Nanobody edits against a DsbA family protein

The surface this nanobody covers is a patch of helices and adjoining loops on a DsbA family protein from Gammaproteobacteria. Leucines, alanines and prolines give it a largely nonpolar character, with polar side chains and exposed backbone among them. All structures and binding effects described here are computed predictions, and none has been measured.

Target sequence: MSTLRIPVGPDDHAQGPADAPVTLVEYADYQCPYCAQAFPVVRQLQDRFGHDLRLVFRNFPLSQAHPQALPAALVAEFAGQHRKFWPAHDALFENQDRLGGSLYAELLETLGLGADALESALQSPRCSNASRPTWTAACAAA

Starting nanobody: QVQLVETGGGLVQPGGSLRLSCTASGFTFGLLVLTWYRQAPGKQRELVAVIDIFGRVLNYTDSVRGRFTISRDNTKNMVYLQMNSLKPEDTAVYYCNVDGGNSWGQGTQVTVSS

Here is the predicted structure of the unmutated complex.
Amino acid sequence: MSTLRIPVGPDDHAQGPADAPVTLVEYADYQCPYCAQAFPVVRQLQDRFGHDLRLVFRNFPLSQAHPQALPAALVAEFAGQHRKFWPAHDALFENQDRLGGSLYAELLETLGLGADALESALQSPRCSNASRPTWTAACAAA
Amino acid sequence: QVQLVETGGGLVQPGGSLRLSCTASGFTFGLLVLTWYRQAPGKQRELVAVIDIFGRVLNYTDSVRGRFTISRDNTKNMVYLQMNSLKPEDTAVYYCNVDGGNSWGQGTQVTVSS
Repeated sequence: MSTLRIPVGPDDHAQGPADAPVTLVEYADYQCPYCAQAFPVVRQLQDRFGHDLRLVFRNFPLSQAHPQALPAALVAEFAGQHRKFWPAHDALFENQDRLGGSLYAELLETLGLGADALESALQSPRCSNASRPTWTAACAAA
Repeated sequence: QVQLVETGGGLVQPGGSLRLSCTASGFTFGLLVLTWYRQAPGKQRELVAVIDIFGRVLNYTDSVRGRFTISRDNTKNMVYLQMNSLKPEDTAVYYCNVDGGNSWGQGTQVTVSS
């Protein structure tokens, strides 16, 4: 049995009971076609196992291969600071063929959030100094 | 709808330099992944360089690596391409765009001739 390098904790984005006997930890990239194909399968698992399954999602953007992966991850993390992670998460995978500035602006407006607020957070010194593994969370928190 | 305006092209001798500029309007600039493309006569448009929202370069095409530098200034809504050590094969119309964008500006002509 392997142990996660970063244990699941209160700062993770989770759906399902905290005491579920099974936790699925997904490391994914919103621009990865494989991750988008897995999205409905994960939803089916959640439907089937109900209270027995907790889903944890962690952004893992592969920016060299996927130019929109990092921007999309930041949109989701920013929405998460306003308790709207899962609606943003779902919209990003459902609209993978449209990932880009226009989609992000539409999505944030639909969620009652401002794209200007995210842009301001991205320009802060906190974002420019963050290490890569924690970069998305640090930028979204600014 | 993105509106893209490229400037800074011209005629230059081999070994010379030019700096191209592009403005992008119609949406929030800081959320854009920005690109430069070029199209030589009779050729398909090709990617030149890609820069992410934090100003990190994601790619250069091999033929320009070490000679061209993409950069951005989010306070001025500008993306730039500094072109050094220009060669005749760099002759093309240069376009900026957003990653995944379908709309193109008029571009700016760069001509490198001996």

Residues are numbered sequentially along each chain, not by an antibody scheme. Each variant is made from the current lead, which at first is the starting nanobody.

1. Phe27Trp + Val33Ala changes CDR1, where Phe27 grazes target Ser102 and Val33 rests on target Pro67. When you put these edits into the binder, predicted affinity falls sharply. The variant cannot be placed reliably on the target. The larger indole may be hard to accommodate, or alanine may be too short to cover the proline, but the two effects cannot be separated.

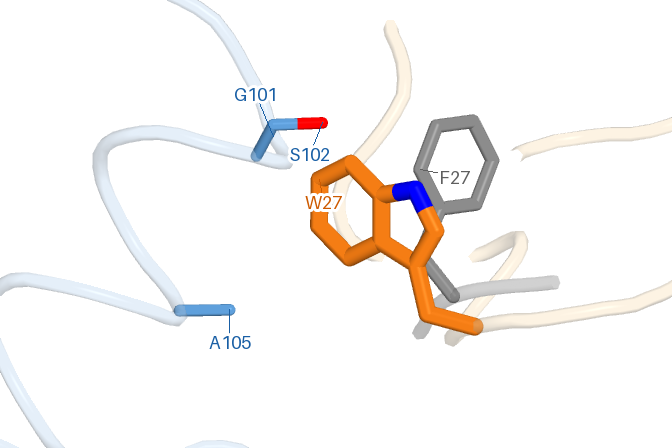
Phe27Trp, laid onto the earlier design's pose near target Gly101, Ser102 and Ala105, with the old side chain gray, the new one orange and target residues blue. In every panel, a dashed line is a polar contact in that particular model; the discussion ignores those that don't recur across predictions.

2. Val57Gln + Asp99Ile alters a CDR2 valine that brushes target Gln64 and a CDR3 aspartate that hydrogen-bonds to target Gln68. The pair is predicted to render the binder far less potent at binding the target. No dependable binding geometry emerges. Isoleucine's side chain cannot make the bond to Gln68, which is a plausible cause, although the edit at 57 may contribute.

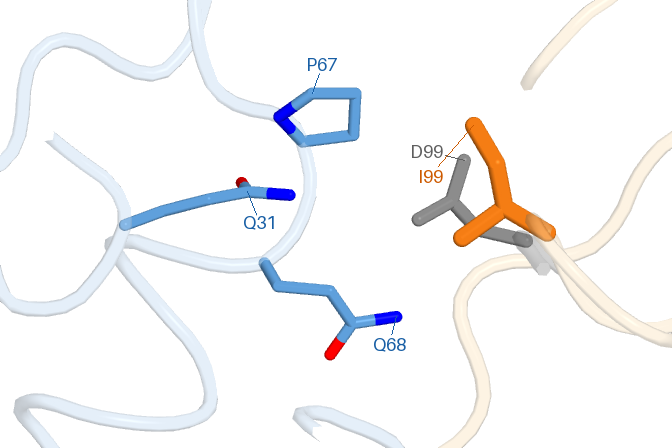
Asp99Ile with target Gln31, Pro67 and Gln68.

3. Leu32Ile + Leu58Ile swaps two leucines for their isomer. Leu32 in CDR1 just reaches target Gly101, and Leu58 in CDR2 lies against target Pro67. The modelled result is improved binding, and this variant becomes the current lead. Ile32 keeps the glancing contact with Gly101, while Ile58 only skims target Ser63, Gln64 and Pro67. These contacts do not explain the gain. Branching nearer the backbone may steady the binder's local conformation, but neither edit can take the credit from this variant alone.

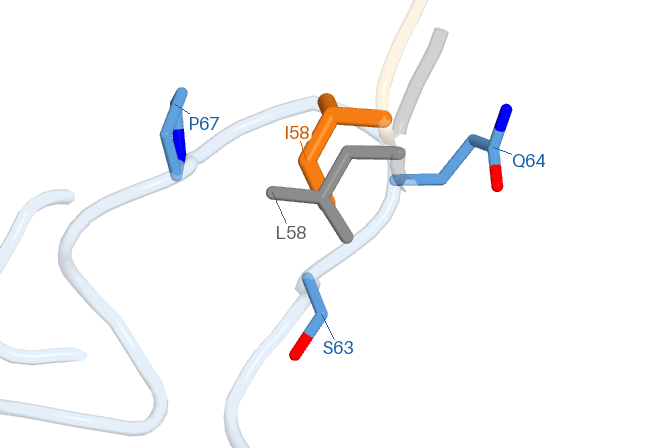
Leu58Ile with target Ser63, Gln64 and Pro67.

4. Phe54Val shrinks a CDR2 residue whose ring lies across target Leu70, Leu74, Leu122 and Ala142. Upon this edit, the complex is predicted to form more readily, and the variant becomes the current lead, keeping both new isoleucines. Val54 sits against target Ala141, while binder Arg56 gives up its hydrogen bond to the Ala141 backbone and its packing against Ala142. A gain despite these losses suggests that the ring is an awkward fit and that a compact nonpolar group lets the binder seat better.

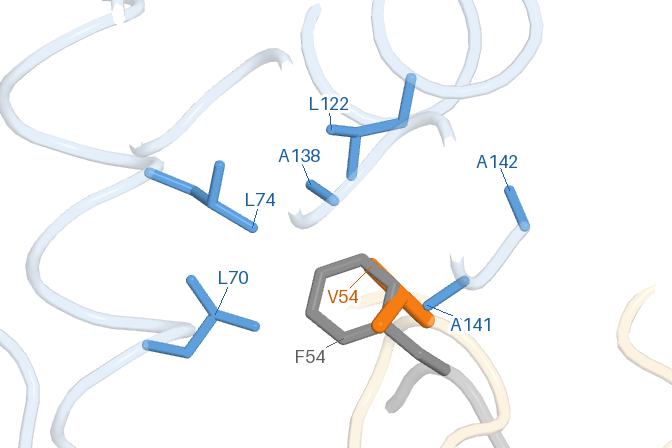
Phe54Val with target Leu70, Leu74, Leu122, Ala138, Ala141 and Ala142.

5. Gly30Ser + Gly100Lys gives side chains to two binder glycines. Gly30 in CDR1 hydrogen-bonds through its backbone to target Glu119, while Gly100 in CDR3 has no consistent partner. With both edits in the binder, computed affinity drops steeply. The binder shifts, with Ser30 hydrogen-bonding to Glu119, Lys100 bonding to the backbone of target Asp97, and Ile53 meeting target Leu70. Meanwhile binder Leu31 leaves target Ala115, and Asp99 loses its hold on target Gln68 and Gly100. The new interactions apparently do not repay those displaced.

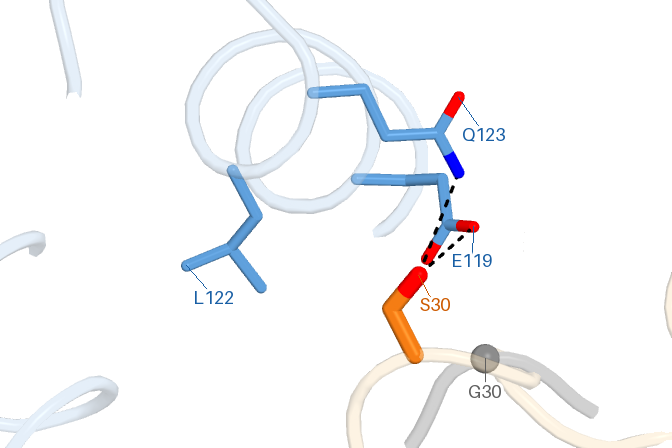
Gly30Ser with target Glu119, Leu122 and Gln123.

6. Gly30Glu puts an acid where the binder's backbone bonds to target Glu119. The edit is expected to leave the nanobody a much weaker binder. It yields no trustworthy pose. Repulsion between the carboxylates is a likely reason, as is crowding where the backbone approaches the target helix.

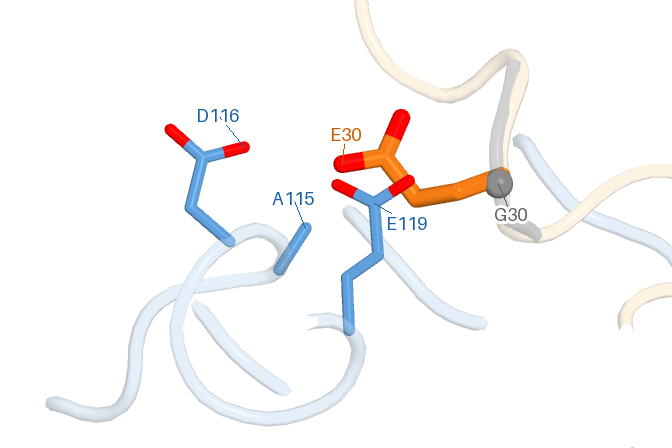
Gly30Glu, laid onto the earlier design's pose, with target Ala115, Asp116 and Glu119.

7. Gly100Lys now comes alone, at the CDR3 glycine that has no lasting contact with the target. The prediction is severely impaired binding. Lys100 only grazes target Asp97, and the binder again shifts. Binder Phe27 picks up target Gly101, the Phe29 backbone bonds to target Glu119, and Leu31 trades target Ala115 for Val75. Asp99 once more loses target Gln68 and Gly100. Lysine is thus enough for a large loss, perhaps because the glycine permits a loop shape that positions its neighbor Asp99.

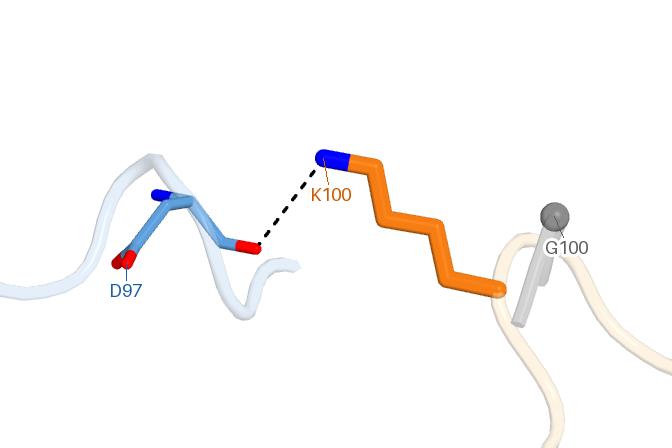
Binder Gly100Lys with target Asp97.

8. Asp99Phe replaces an aspartate that, in the current lead, hydrogen-bonds to target Gln68 and the backbone of target Gly101 while lying against target Gly100. Upon this edit, the modelled complex forms far less readily. No convincing arrangement is found for it. A phenyl ring cannot replace those hydrogen bonds and is probably too large to sit so near the target's backbone.

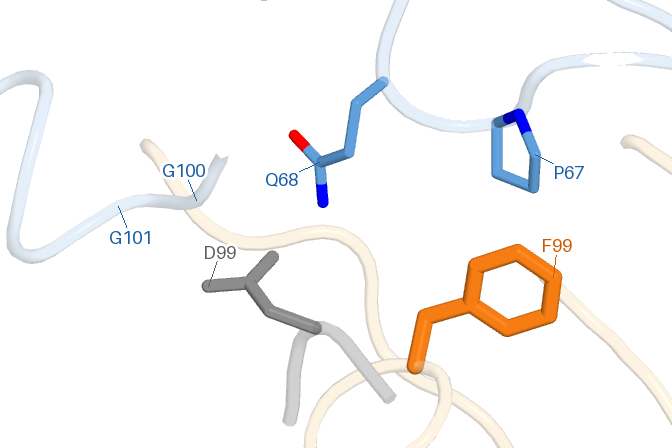
Asp99Phe, laid onto the earlier design's pose, with target Pro67, Gln68, Gly100 and Gly101.

9. Val33Ile + Ile58Leu enlarges the valine on target Pro67 and restores leucine at 58, where the current lead's isoleucine rests against target Gln64. When you make both changes, predicted affinity falls a long way. Ile33 contacts target Pro67 and Gln68, and Leu58 also settles on Pro67. Binder Asp99 loses its packing against target Gly100 and its bond to the Gly101 backbone. Extra bulk around the proline may lever CDR3 away, though either edit could be responsible.

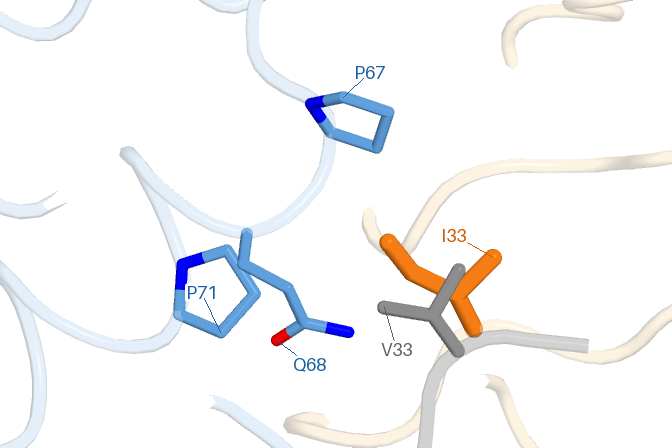
Val33Ile with target Pro67, Gln68 and Pro71.

10. Gly30Ser, by itself, adds a small polar side chain at the backbone contact with target Glu119. In the prediction, this renders the binder less potent at binding the target. Ser30 both hydrogen-bonds to Glu119 and lies against it, so the contacts do not account for the loss. Glycine may allow a closer approach or a backbone conformation that serine disfavors.

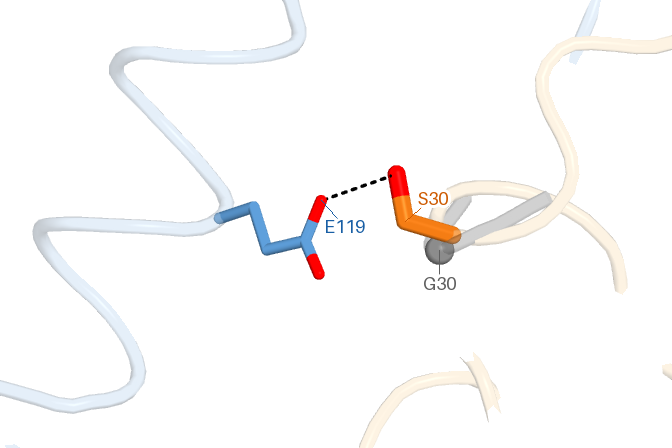
Gly30Ser with target Glu119.

11. Thr28Ile + Gly30Ser changes the CDR1 threonine that rests on target Ala115, along with the glycine bonded to target Glu119. The computed outcome is impaired binding. Ile28 spans Ala115 and Glu119, but Ser30 merely brushes target Glu119, Leu122 and Gln123, and binder Leu31 loses Ala115. Serine alone is already unfavorable, so we learn only that isoleucine at 28 does not rescue it.

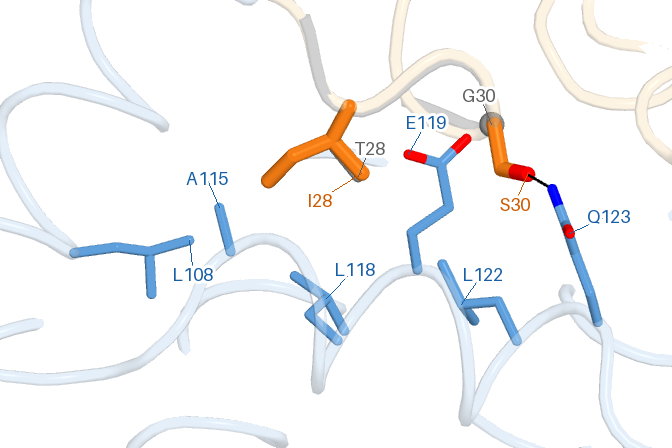
Thr28Ile + Gly30Ser, with the old binder laid onto the new pose, beside target Leu108, Ala115, Leu118, Glu119, Leu122 and Gln123.

12. Ile58Leu isolates the reversal at the CDR2 residue lying against target Gln64. Upon this edit, the complex is expected to form much less readily. Leu58 looks comfortable locally, touching target Ser63 and Pro67 and making a backbone hydrogen bond to Gln64. Elsewhere, however, binder Leu31 trades target Ala115 for Tyr104, and Asp99 gains target Pro67 but loses Gly100 and Gly101. Asp99 suffers the same loss in variant 9, which suggests that side-chain shape at 58 affects how CDR3 seats. It also supports a role for Ile58 in the gain of variant 3.

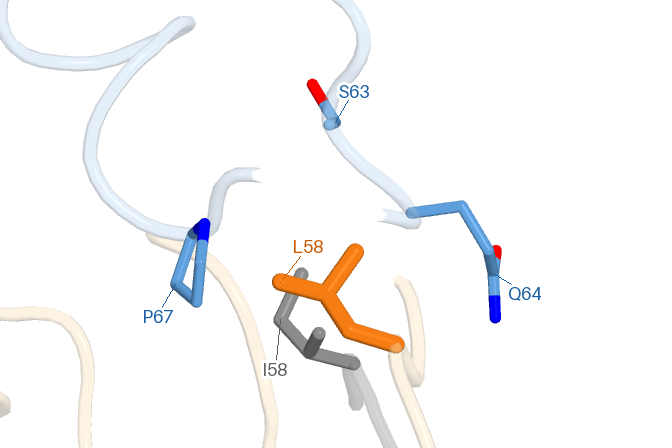
Ile58Leu with target Ser63, Gln64 and Pro67.

13. Arg56Asn shortens and neutralizes a CDR2 residue that hydrogen-bonds to target Ser63. When you put it into the binder, predicted affinity roughly holds, and the current lead is kept. Asn56 has only a light touch on target Leu70. The Ser63 bond seems to be worth little, as is common for polar contacts that water can replace.

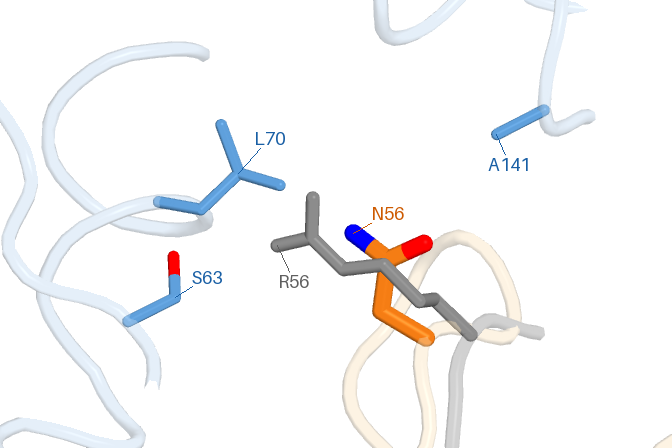
Arg56Asn with target Ser63, Leu70 and Ala141.

14. Gly30Ser + Val54Arg alters the glycine bonded to target Glu119 and the valine against target Ala141. Together they are predicted to make the binder less potent. In a shifted pose, Ser30 skims target Glu119 and Leu122, and Arg54 skims target Ser63 and Leu70. Binder Leu31 moves from target Ala115 to Leu74 and Leu122, Ile53 gains target Leu70, and Asp99 loses target Gly100 and Gly101. A long charged chain may suit this nonpolar area poorly, but the serine could explain the loss on its own.

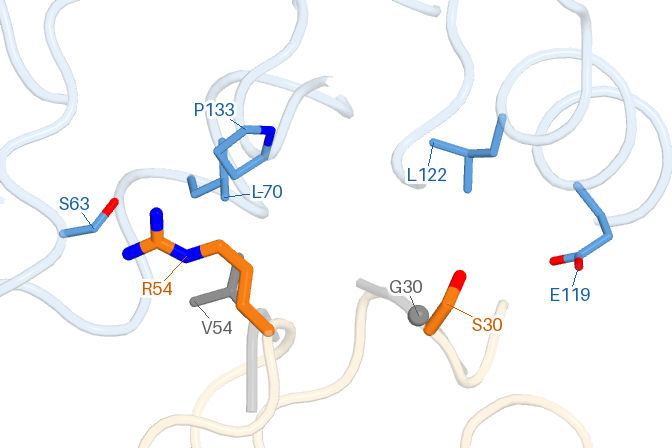
Gly30Ser + Val54Arg, with the old binder laid onto the new pose, beside target Ser63, Leu70, Glu119, Leu122 and Pro133.

15. Asp99Leu puts a nonpolar side chain of similar shape in place of the aspartate that engages target Gln68, Gly100 and Gly101. The calculation gives greatly impaired binding. The variant has no reliable placement on the target. Since leucine roughly preserves the shape, the missing carboxylate is the likeliest cause.

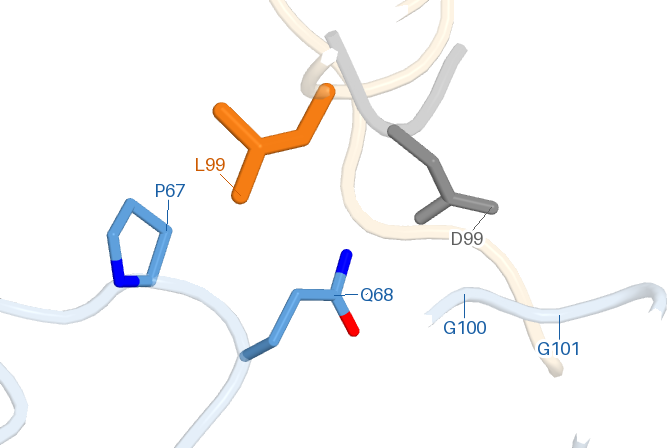
Asp99Leu, laid onto the earlier design's pose, with target Pro67, Gln68, Gly100 and Gly101.

16. Ile58Ser + Asp99Ser trims both the isoleucine on target Gln64 and the aspartate at target Gln68, Gly100 and Gly101. Upon these edits, the predicted complex forms far less readily. Its geometry is too uncertain to assign contacts. Serine may be too short to bridge the aspartate's partners, and it lacks the charge, but removing Ile58 could also be costly.

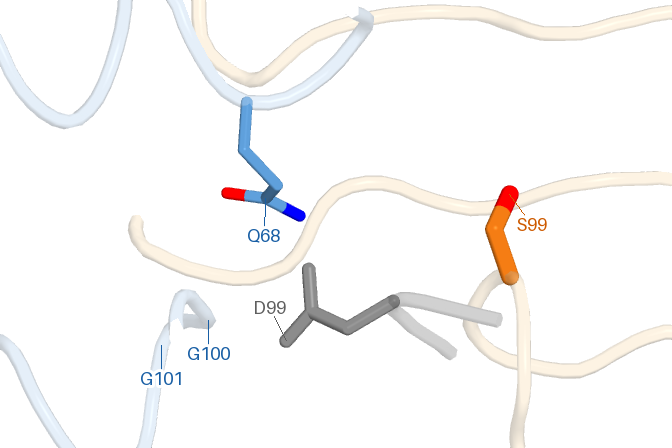
Asp99Ser, laid onto the earlier design's pose, with target Gln68, Gly100 and Gly101.

The best design overall is variant 4, which carries Leu32Ile + Phe54Val + Leu58Ile. Its predicted binding is far better than that of the starting nanobody, and its interface is modelled with moderate confidence.

Final nanobody: QVQLVETGGGLVQPGGSLRLSCTASGFTFGLIVLTWYRQAPGKQRELVAVIDIVGRVINYTDSVRGRFTISRDNTKNMVYLQMNSLKPEDTAVYYCNVDGGNSWGQGTQVTVSS

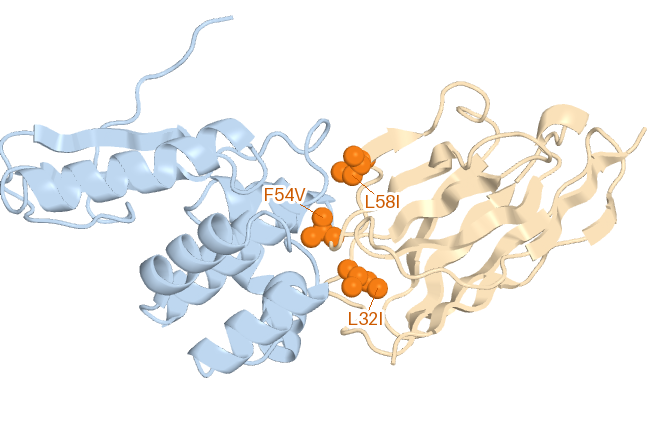
The whole final complex, with the target pale blue, the binder pale orange and the side chains that differ from the start as orange spheres.

Against this target, the predictions favor polar anchors in CDR1 and CDR3 supported by aliphatic packing. Binder Asp99 ties target Gln68 to the Gly100 and Gly101 segment, and every variant lacking it fares far worse. Binder position 30 does best as glycine, offering its backbone to target Glu119. Binder Gly100 is also preferred to lysine, despite making no steady contact itself.

In CDR2, the predictions favor compact, beta-branched side chains: valine over phenylalanine at 54, against target Ala141, and isoleucine over leucine at 58, against target Gln64. The remaining packing comes from binder Thr28 on target Ala115, Leu31 on target Ala105, Ala115 and Leu118, Val33 on target Pro67, and Ile53 on target Pro71. None of these four is edited alone, nor is Ile32, so their preferences remain open. Position 56 accepts asparagine about as well as arginine.

The changes to avoid, by these predictions, are nonpolar replacements for Asp99, serine or glutamate at 30, lysine at 100 and leucine at 58. More generally, be wary of an edit that gains local contacts while pulling Asp99 from its partners or Leu31 from target Ala115.